User: The target is a YchJ-like middle NTF2-like domain-containing protein from Bacteroidota: MNCNCGSNNPYGTCCMPFIEGHHQAPTAESLMRSRYTAFTLANIDYLMKTHHVSTRPIKDKLEILNWAKSVQWMGLTILNTQKGKAHDKDGIVEFKALYIENGTLQAIHEKSLFRNEKGIWYYVSGQHY

The starting binder is an antibody Fv: VH: QVQLQESGPGLVKPSETLSLTCTVSGFSISDYNWHWVRQAPGKGLEWLGVILTDGKTHYNTPFTSRLTISVDTSKNQFSLKLSSVTAADTAVYYCARTEKTAFDHWGQGTLVTVSS VL: EIVLTQSPDFQSVTPKEKVTITCRASQSVVFALHWYQQKPDQSPKLLIKHANTLQSGIPSRFSGSGSGTDFTLTINSLEAEDAATYYCQQGYDEERTFGQGTKLEIK

Co-folded model of the target and the binder:
């Protein structure tokens, strides 16, 4: 089965090793793809632990979980990346994620900041379009 | 409905410890990151430090040896202790909250004067 | 430390005019730049977050733009109630910093 992140690779060799905790996502882009896949699987625990603690939305955990379950995810497109390689300290991933909510096609267009701390990538925050 | 309220002595003697408490209502203190920011009379805003949801703290570099921020979850409060104060520590002290990287809620502020 | 430099320090303005305040960062903060309004004897109030996102309840005459090191707060038609001091703040680093402030007064 192809990974939901749009890489055209099998889930088992794409996002699953990161989501299941076998390996760390090596780049900001790979973390972004794994977080999108976690949204499609409603894996709230992965979303929380990969969100940097300084911005982690603990209060919204249940709301995010319920929202992720309530929409039909339609795909992820990576529009641009800046830095975010394995040796970088931060990275930017711009993406568009499509989903159907209450019968209406919706889009998230976001430029996201990621930070590498001690070899682990975290999502920090995003600028929305 | 959210309210942050600073409390503590308005006057502190030089070399002593400034101690303030911020009481939070409307939210669980465990759900957010909590900051102290100060403003000397007629001056700009100066960030002091934060306590994160995991209990980790980060302090503004000049304050690392004097500043302690702590949380009391049973009282829904967090506190500031600044040791060895001088007149330069006279300021309005604000408690504040972030949800992401912006301060979306602020207390009213409390003036603390350091004077003999 | 990321230093934020605002310009101007002070501006006397006429109601209904367009006002522009700039904030320059000593290094890139990407989009993690926020704007606050502070009136005398009041706590700061968040206006704009992440460079360009208007905070709920803030009038639409306020807007923000920029990225990286150069940011702008704009008030498109100044009201008398907008007389205040304005601060930018970066949230890129754990050690938050503020600009020195821009004071707006009404002519």
């Amino acid at each position: 089965m192809n990974c939901n992140c749009g890489s055209n690779n099998p889930y088992g060799t794409c996002c699953m090793p990161f989501i299941e905790g076998h390996h760390q996502a090596p780049t900001a882009e790979s973390l972004m793809r794994s977080r999108y896949t976690a949204f499609t699987l409603a894996n709230i625990d992965y979303l929380m632990k990969t969100h940097h603690v300084s911005t982690r939305p603990i209060k919204d955990k249940l709301e995010i979980l319920n929202w992720a379950k309530s929409v039909q995810w339609m795909g992820l497109t990576i529009l641009n990346t800046q830095k975010g390689k394995a040796h970088d300290k931060d990275g930017i991933v711009e993406f568009k994620a499509l989903y159907i909510e209450n019968g209406t096609l919706q889009a998230i267009h976001e430029k996201s900041l990621f930070r590498n701390e001690k070899g682990i990538w975290y999502y920090v925050s995003g600028q929305h379009y | 409905q959210v309210q942050l309220q600073e409390s503590g002595p308005g006057l502190v003697k030089p070399s002593e410890t400034l101690s303030l408490t911020c009481t939070v209502s409307g939210f669980s203190i465990s759900d957010y990151n909590w900051h102290w920011v100060r403003q000397a009379p007629g001056k700009g805003l100066e960030w002091l430090g934060v306590i994160l949801t995991d209990g980790k703290t980060h302090y503004n570099t000049p304050f690392t040896s004097r500043l302690t921020i702590s949380v009391d979850t049973s009282k829904n409060q967090f506190s500031l202790k600044l040791s060895s104060v001088t007149a330069a520590d006279t300021a309005v002290y604000y408690c504040a909250r972030t949800e992401k990287t912006a301060f979306d809620h602020w207390g009213q502020g409390t003036l603390v004067t350091v004077s003999s | 430390e990321i230093v934020l430099t605002q310009s101007p320090d002070f501006q006397s303005v006429t109601p209904k005019e367009k006002v522009t305040i700039t904030c320059r960062a000593s290094q890139s903060v990407v989009f993690a730049l926020h704007w606050y309004q502070q009136k005398p004897d009041q706590s700061p109030k968040l206006l704009i977050k992440h460079a360009n996102t208007l905070q709920s309840g803030i009038p639409s005459r306020f807007s923000g733009s920029g990225s990286g090191t150069d940011f702008t707060l704009t008030i498109n038609s100044l009201e008398a109630e907008d007389a205040a001091t304005y601060y930018c703040q970066q949230g890129y680093d754990e050690e938050r910093t503020f600009g020195q402030g821009t004071k707006l007064e009404i002519k």

Where do they meet?

Expert: The site spans a target loop, with His52 to Thr55 and Ile58 to Asp60, and strands bearing Asp90, Ile92, Lys111 to Leu113, Arg115 and Ser125 to His128. The heavy chain (HC) faces the loop and the light chain (LC) the strands. Binder residues carry these labels and are numbered sequentially along each chain. All structures and changes in binding here are computed, and none is confirmed by measurement.

User: Call the best design so far the template. What does tyrosine in place of LC Phe31 do to it?

Expert: This CDR-L1 phenylalanine lies across the target's Lys111 to Leu113 and Ser125 to Gln127. Predicted binding is far weaker with tyrosine, and the antibody cannot be placed reliably. Only a hydroxyl is added, which suggests the ring's seat has no room or polar partner for one.

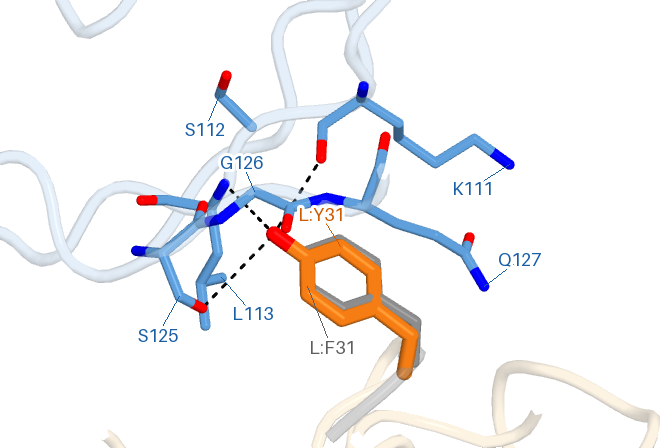
Tyrosine in place of LC Phe31, with the old side chain gray, the new one orange, and target residues including Lys111, Leu113 and Gln127 blue. Here and below, any dashes link polar atoms that lie close in one sampled model; the text goes by what most predictions agree on, which may be fewer bonds.

User: What about methionine in place of HC Asp54?

Expert: The aspartate, in CDR-H2, rests against target Val53. The change brings a large predicted loss, with no trustworthy structure to inspect. Although valine is hydrophobic, its partner here may need to be short or charged.

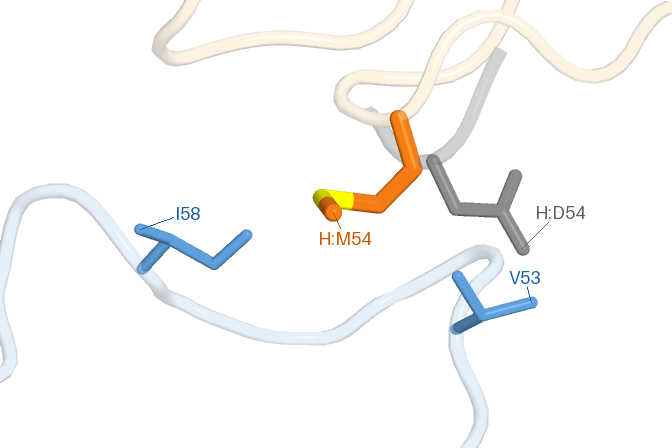
Methionine in place of HC Asp54, beside target Val53 and Ile58.

User: And aspartate in place of HC Glu99?

Expert: This CDR-H3 glutamate forms a salt bridge with target Lys59 but also sits near the negative target Asp60. The prediction is essentially unchanged, so the template stays. The shorter aspartate makes no lasting contact, and losing both an attraction and a repulsion may roughly cancel out.

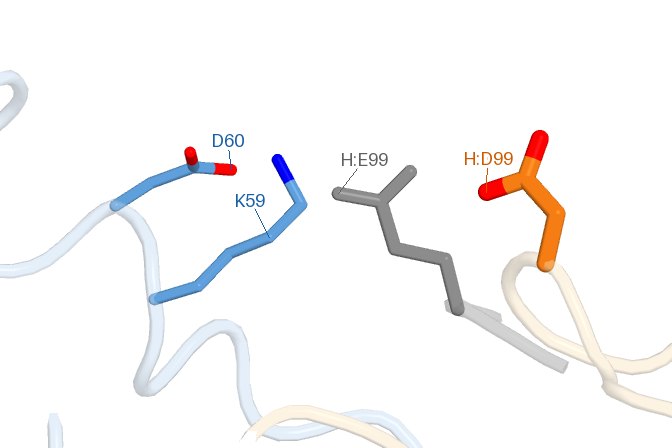
Aspartate in place of HC Glu99, with target Lys59 and Asp60.

User: How does lysine in place of LC Asn52 fare?

Expert: The asparagine, in CDR-L2, only grazes target Gln127. Lysine comes out behind in the prediction, and the complex's arrangement becomes uncertain. So faint a contact does not explain the loss.

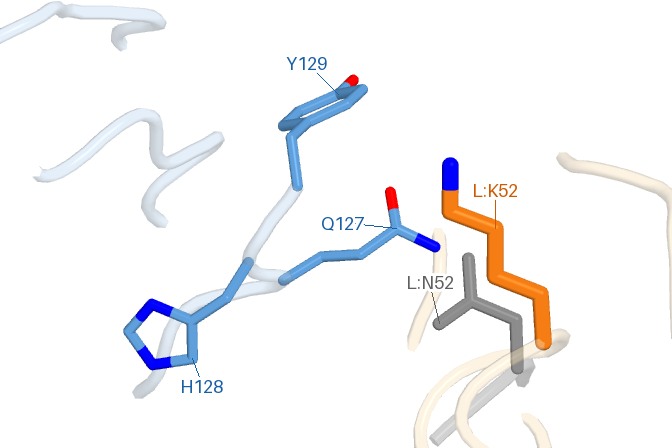
Lysine in place of LC Asn52, near target Gln127, His128 and Tyr129.

User: The next trial pairs glutamine in place of HC Leu52 with histidine in place of LC Phe31. What happens?

Expert: The CDR-H2 leucine leans on target Ser54, while the phenylalanine covers the strands around target Leu113. The modelled interface deteriorates sharply, leaving no dependable contacts to read. A more polar ring at LC 31 could be responsible, as with tyrosine, but the trial cannot separate the changes.

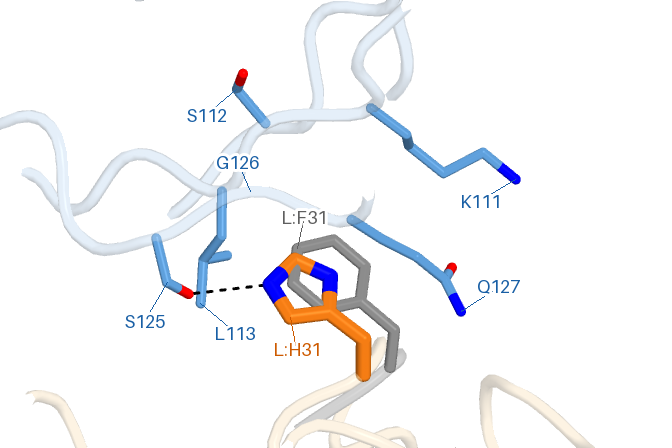
Histidine in place of LC Phe31, against target Lys111 to Leu113 and Ser125 to Gln127.

User: What about serine in place of HC Lys100?

Expert: This CDR-H3 lysine brushes target Ser54 and Thr55. Serine gives a predicted gain and enters the template. It keeps those light contacts and just reaches target Ser125. The benefit probably comes from removing a long, charged side chain that has no salt bridge to the target to offset the cost of confining it.

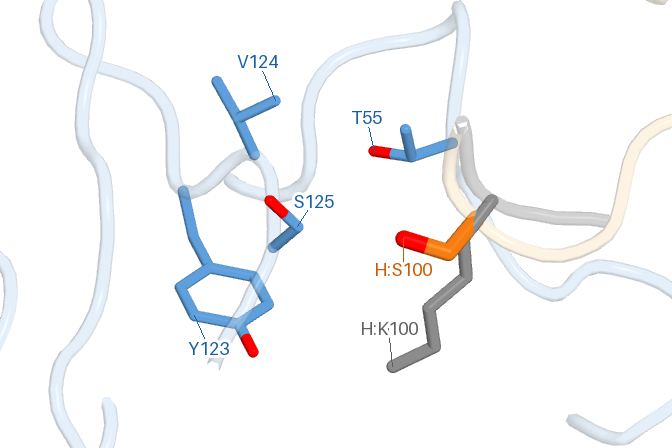
Serine in place of HC Lys100, with target Thr55 and Tyr123 to Ser125.

User: And leucine in place of LC Tyr92, with serine in place of LC Glu94?

Expert: Both sit in CDR-L3. The tyrosine lies against target Asp90 and Leu113, hydrogen-bonds to Asp90, and uses its backbone to bond with target Arg115. The glutamate is near the like-charged target Glu117. The pair comes out far behind in the prediction, without a reliable binding geometry. Leucine has no hydroxyl for Asp90, a cost that may outweigh any relief of repulsion.

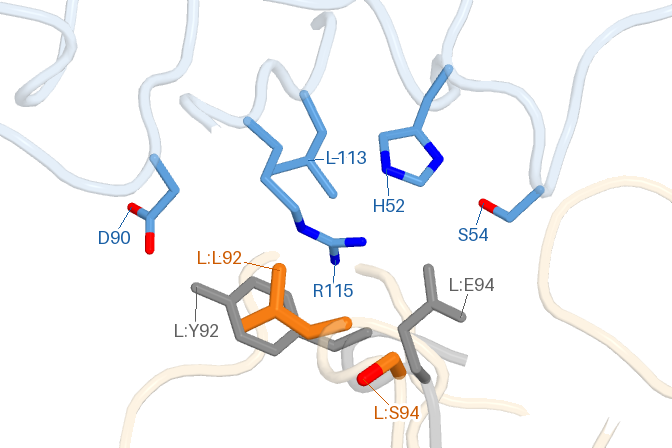
Leucine in place of LC Tyr92 and serine in place of LC Glu94, with target residues including Asp90, Leu113 and Arg115.

User: What follows from asparagine in place of HC His58 and glutamine in place of HC Ser100?

Expert: The CDR-H2 histidine has no regular contact with the target, and the serine skims target Ser54, Thr55 and Ser125. Predicted binding is weaker. The asparagine makes no steady contact either, while the glutamine presses on target Ser125 and hydrogen-bonds to the backbone of target Gly126. Added contacts need not help: HC 100 may prefer a small residue, though the cost could lie at HC 58.

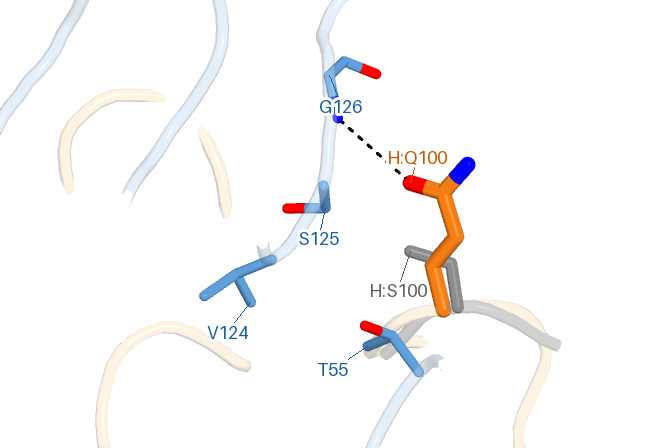
Glutamine in place of HC Ser100, with target Thr55, Ser125 and Gly126.

User: What does glutamine in place of HC Phe27 do?

Expert: This CDR-H1 phenylalanine does not consistently touch the target. The modelled interface holds level, and the template keeps phenylalanine. Glutamine finds no partner either, so the position seems to contribute little directly.

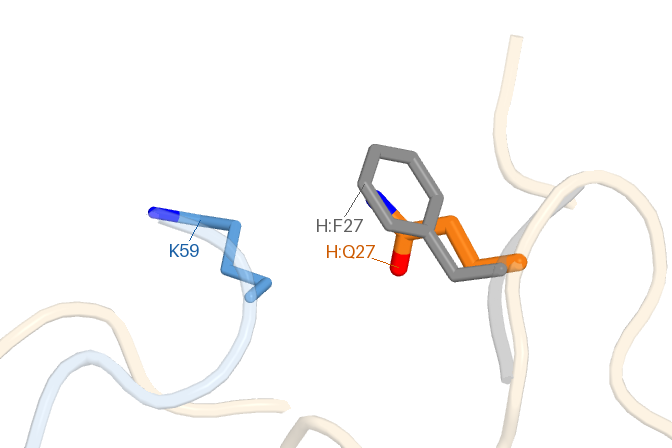
Glutamine in place of HC Phe27, with target Lys59.

User: How about arginine in place of HC Tyr32, with tryptophan in place of LC Tyr92?

Expert: The HC tyrosine, in CDR-H1, lies along target Lys59, and the LC tyrosine engages target Asp90, Leu113 and Arg115. The predicted loss is large, and no credible complex emerges. Arginine may repel Lys59, and tryptophan is bulkier and lacks the hydroxyl for Asp90. Either could be responsible.

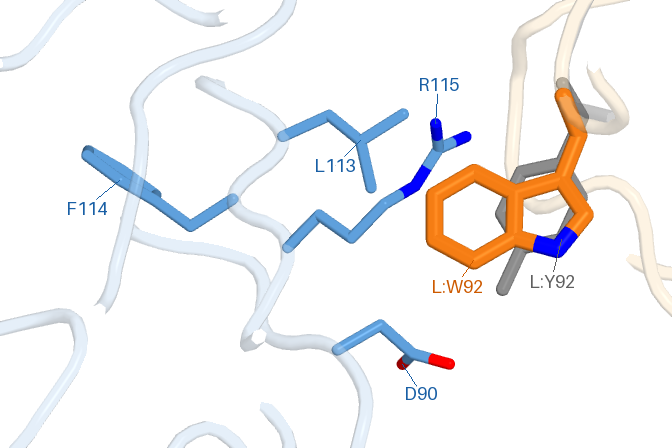
Tryptophan in place of LC Tyr92, with target Asp90, Leu113 and Arg115.

User: And glutamate in place of HC Lys56, with tyrosine in place of HC Ala102?

Expert: Neither the CDR-H2 lysine nor the CDR-H3 alanine keeps contact with the target. The pair comes out ahead in the prediction, and both changes join the template. The new residues make no stable contact either, so contacts do not explain the gain. Altered overall charge or support for the CDR loops is possible, but neither change can be credited alone.

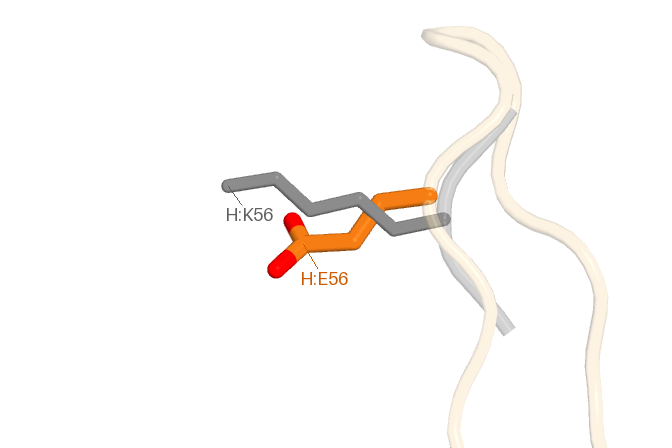
Glutamate in place of HC Lys56, with no target residue close enough to draw.

User: What about asparagine in place of HC Leu52?

Expert: In the current template, the leucine sits against target Val53 and Ser54. Predicted binding is about the same, and leucine stays. Asparagine retains only the Val53 contact, suggesting that a polar residue of similar size is tolerated.

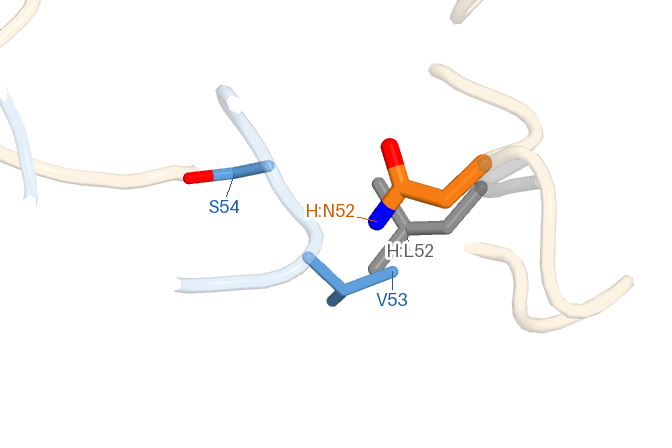
Asparagine in place of HC Leu52, beside target Val53 and Ser54.

User: And tryptophan in place of HC Leu52?

Expert: Starting from the same contacts with target Val53 and Ser54, the modelled interface deteriorates greatly. Tryptophan touches both, and LC Asn52 gains a hydrogen bond to target Gln127, but HC Asp54 loses its contact with Val53. The large ring probably shifts the antibody's seating, so size seems to matter more here than hydrophobicity.

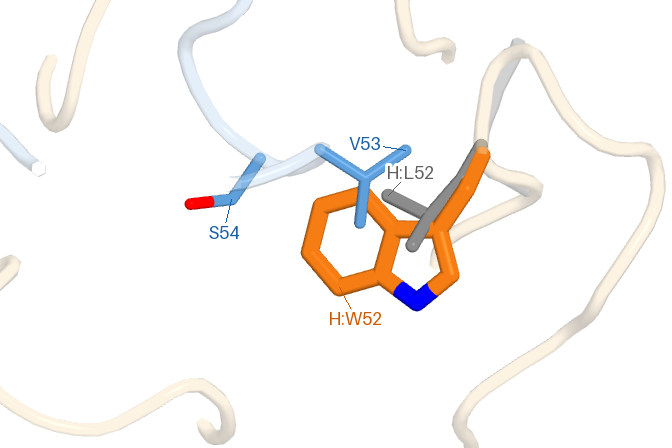
Tryptophan in place of HC Leu52, beside target Val53 and Ser54.

User: What does glutamate in place of LC Ala32 do?

Expert: This CDR-L1 alanine has no persistent target contact. With glutamate, predicted binding is stronger, and the change enters the template. The longer side chain rests on target Leu113 and hydrogen-bonds to target Ser125, plausibly filling unused space and reinforcing the patch that LC Phe31 covers.

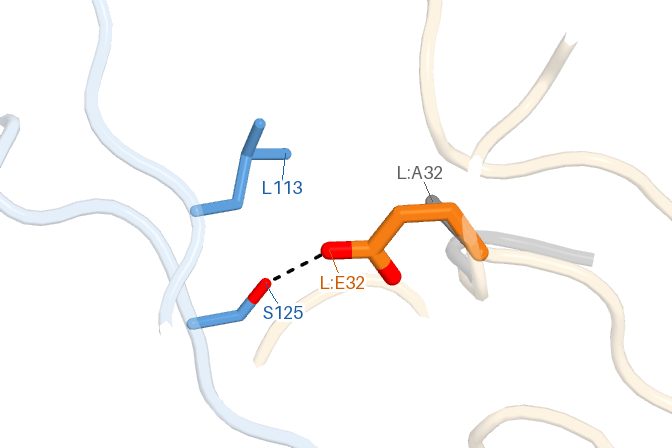
Glutamate in place of LC Ala32, with target Leu113 and Ser125.

User: Which design is best overall?

Expert: The one carrying HC Glu56, HC Ser100, HC Tyr102 and LC Glu32, which comes out far ahead of the start in the prediction: VH: QVQLQESGPGLVKPSETLSLTCTVSGFSISDYNWHWVRQAPGKGLEWLGVILTDGETHYNTPFTSRLTISVDTSKNQFSLKLSSVTAADTAVYYCARTESTYFDHWGQGTLVTVSS VL: EIVLTQSPDFQSVTPKEKVTITCRASQSVVFELHWYQQKPDQSPKLLIKHANTLQSGIPSRFSGSGSGTDFTLTINSLEAEDAATYYCQQGYDEERTFGQGTKLEIK

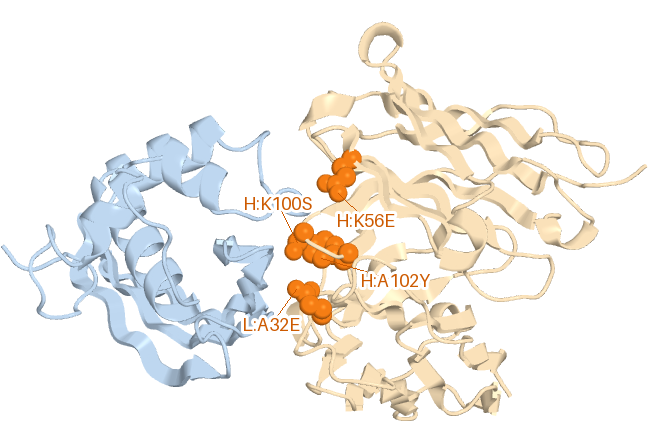
The whole final complex, with the target pale blue, the binder pale orange, and side chains that differ from the start as orange spheres.

User: What does this target want from a binder?

Expert: On the target's strands, the predictions favor phenylalanine at LC 31 over Leu113 and its neighbors, glutamate at LC 32 reaching Ser125, and probably tyrosine at LC 92 for Asp90, though that residue is only changed in pairs. LC Val30 against target Ile92 and LC His50 bonding to target Gly126 and Gln127 complete this side.

Along the target's loop, HC Asp31 and Tyr32 meet Lys59, HC Asn33 bonds to the Ser54 backbone, and HC Thr53 meets Ile58. Here the predictions favor a medium-sized residue at HC 52, aspartate over methionine at HC 54, and a small serine at HC 100. The starting salt bridge from HC Glu99 appears dispensable, while HC Glu56 and Tyr102 are favored together for unclear reasons. The predictions argue against polar rings at LC 31, lysine at LC 52, and a bulky ring at HC 52.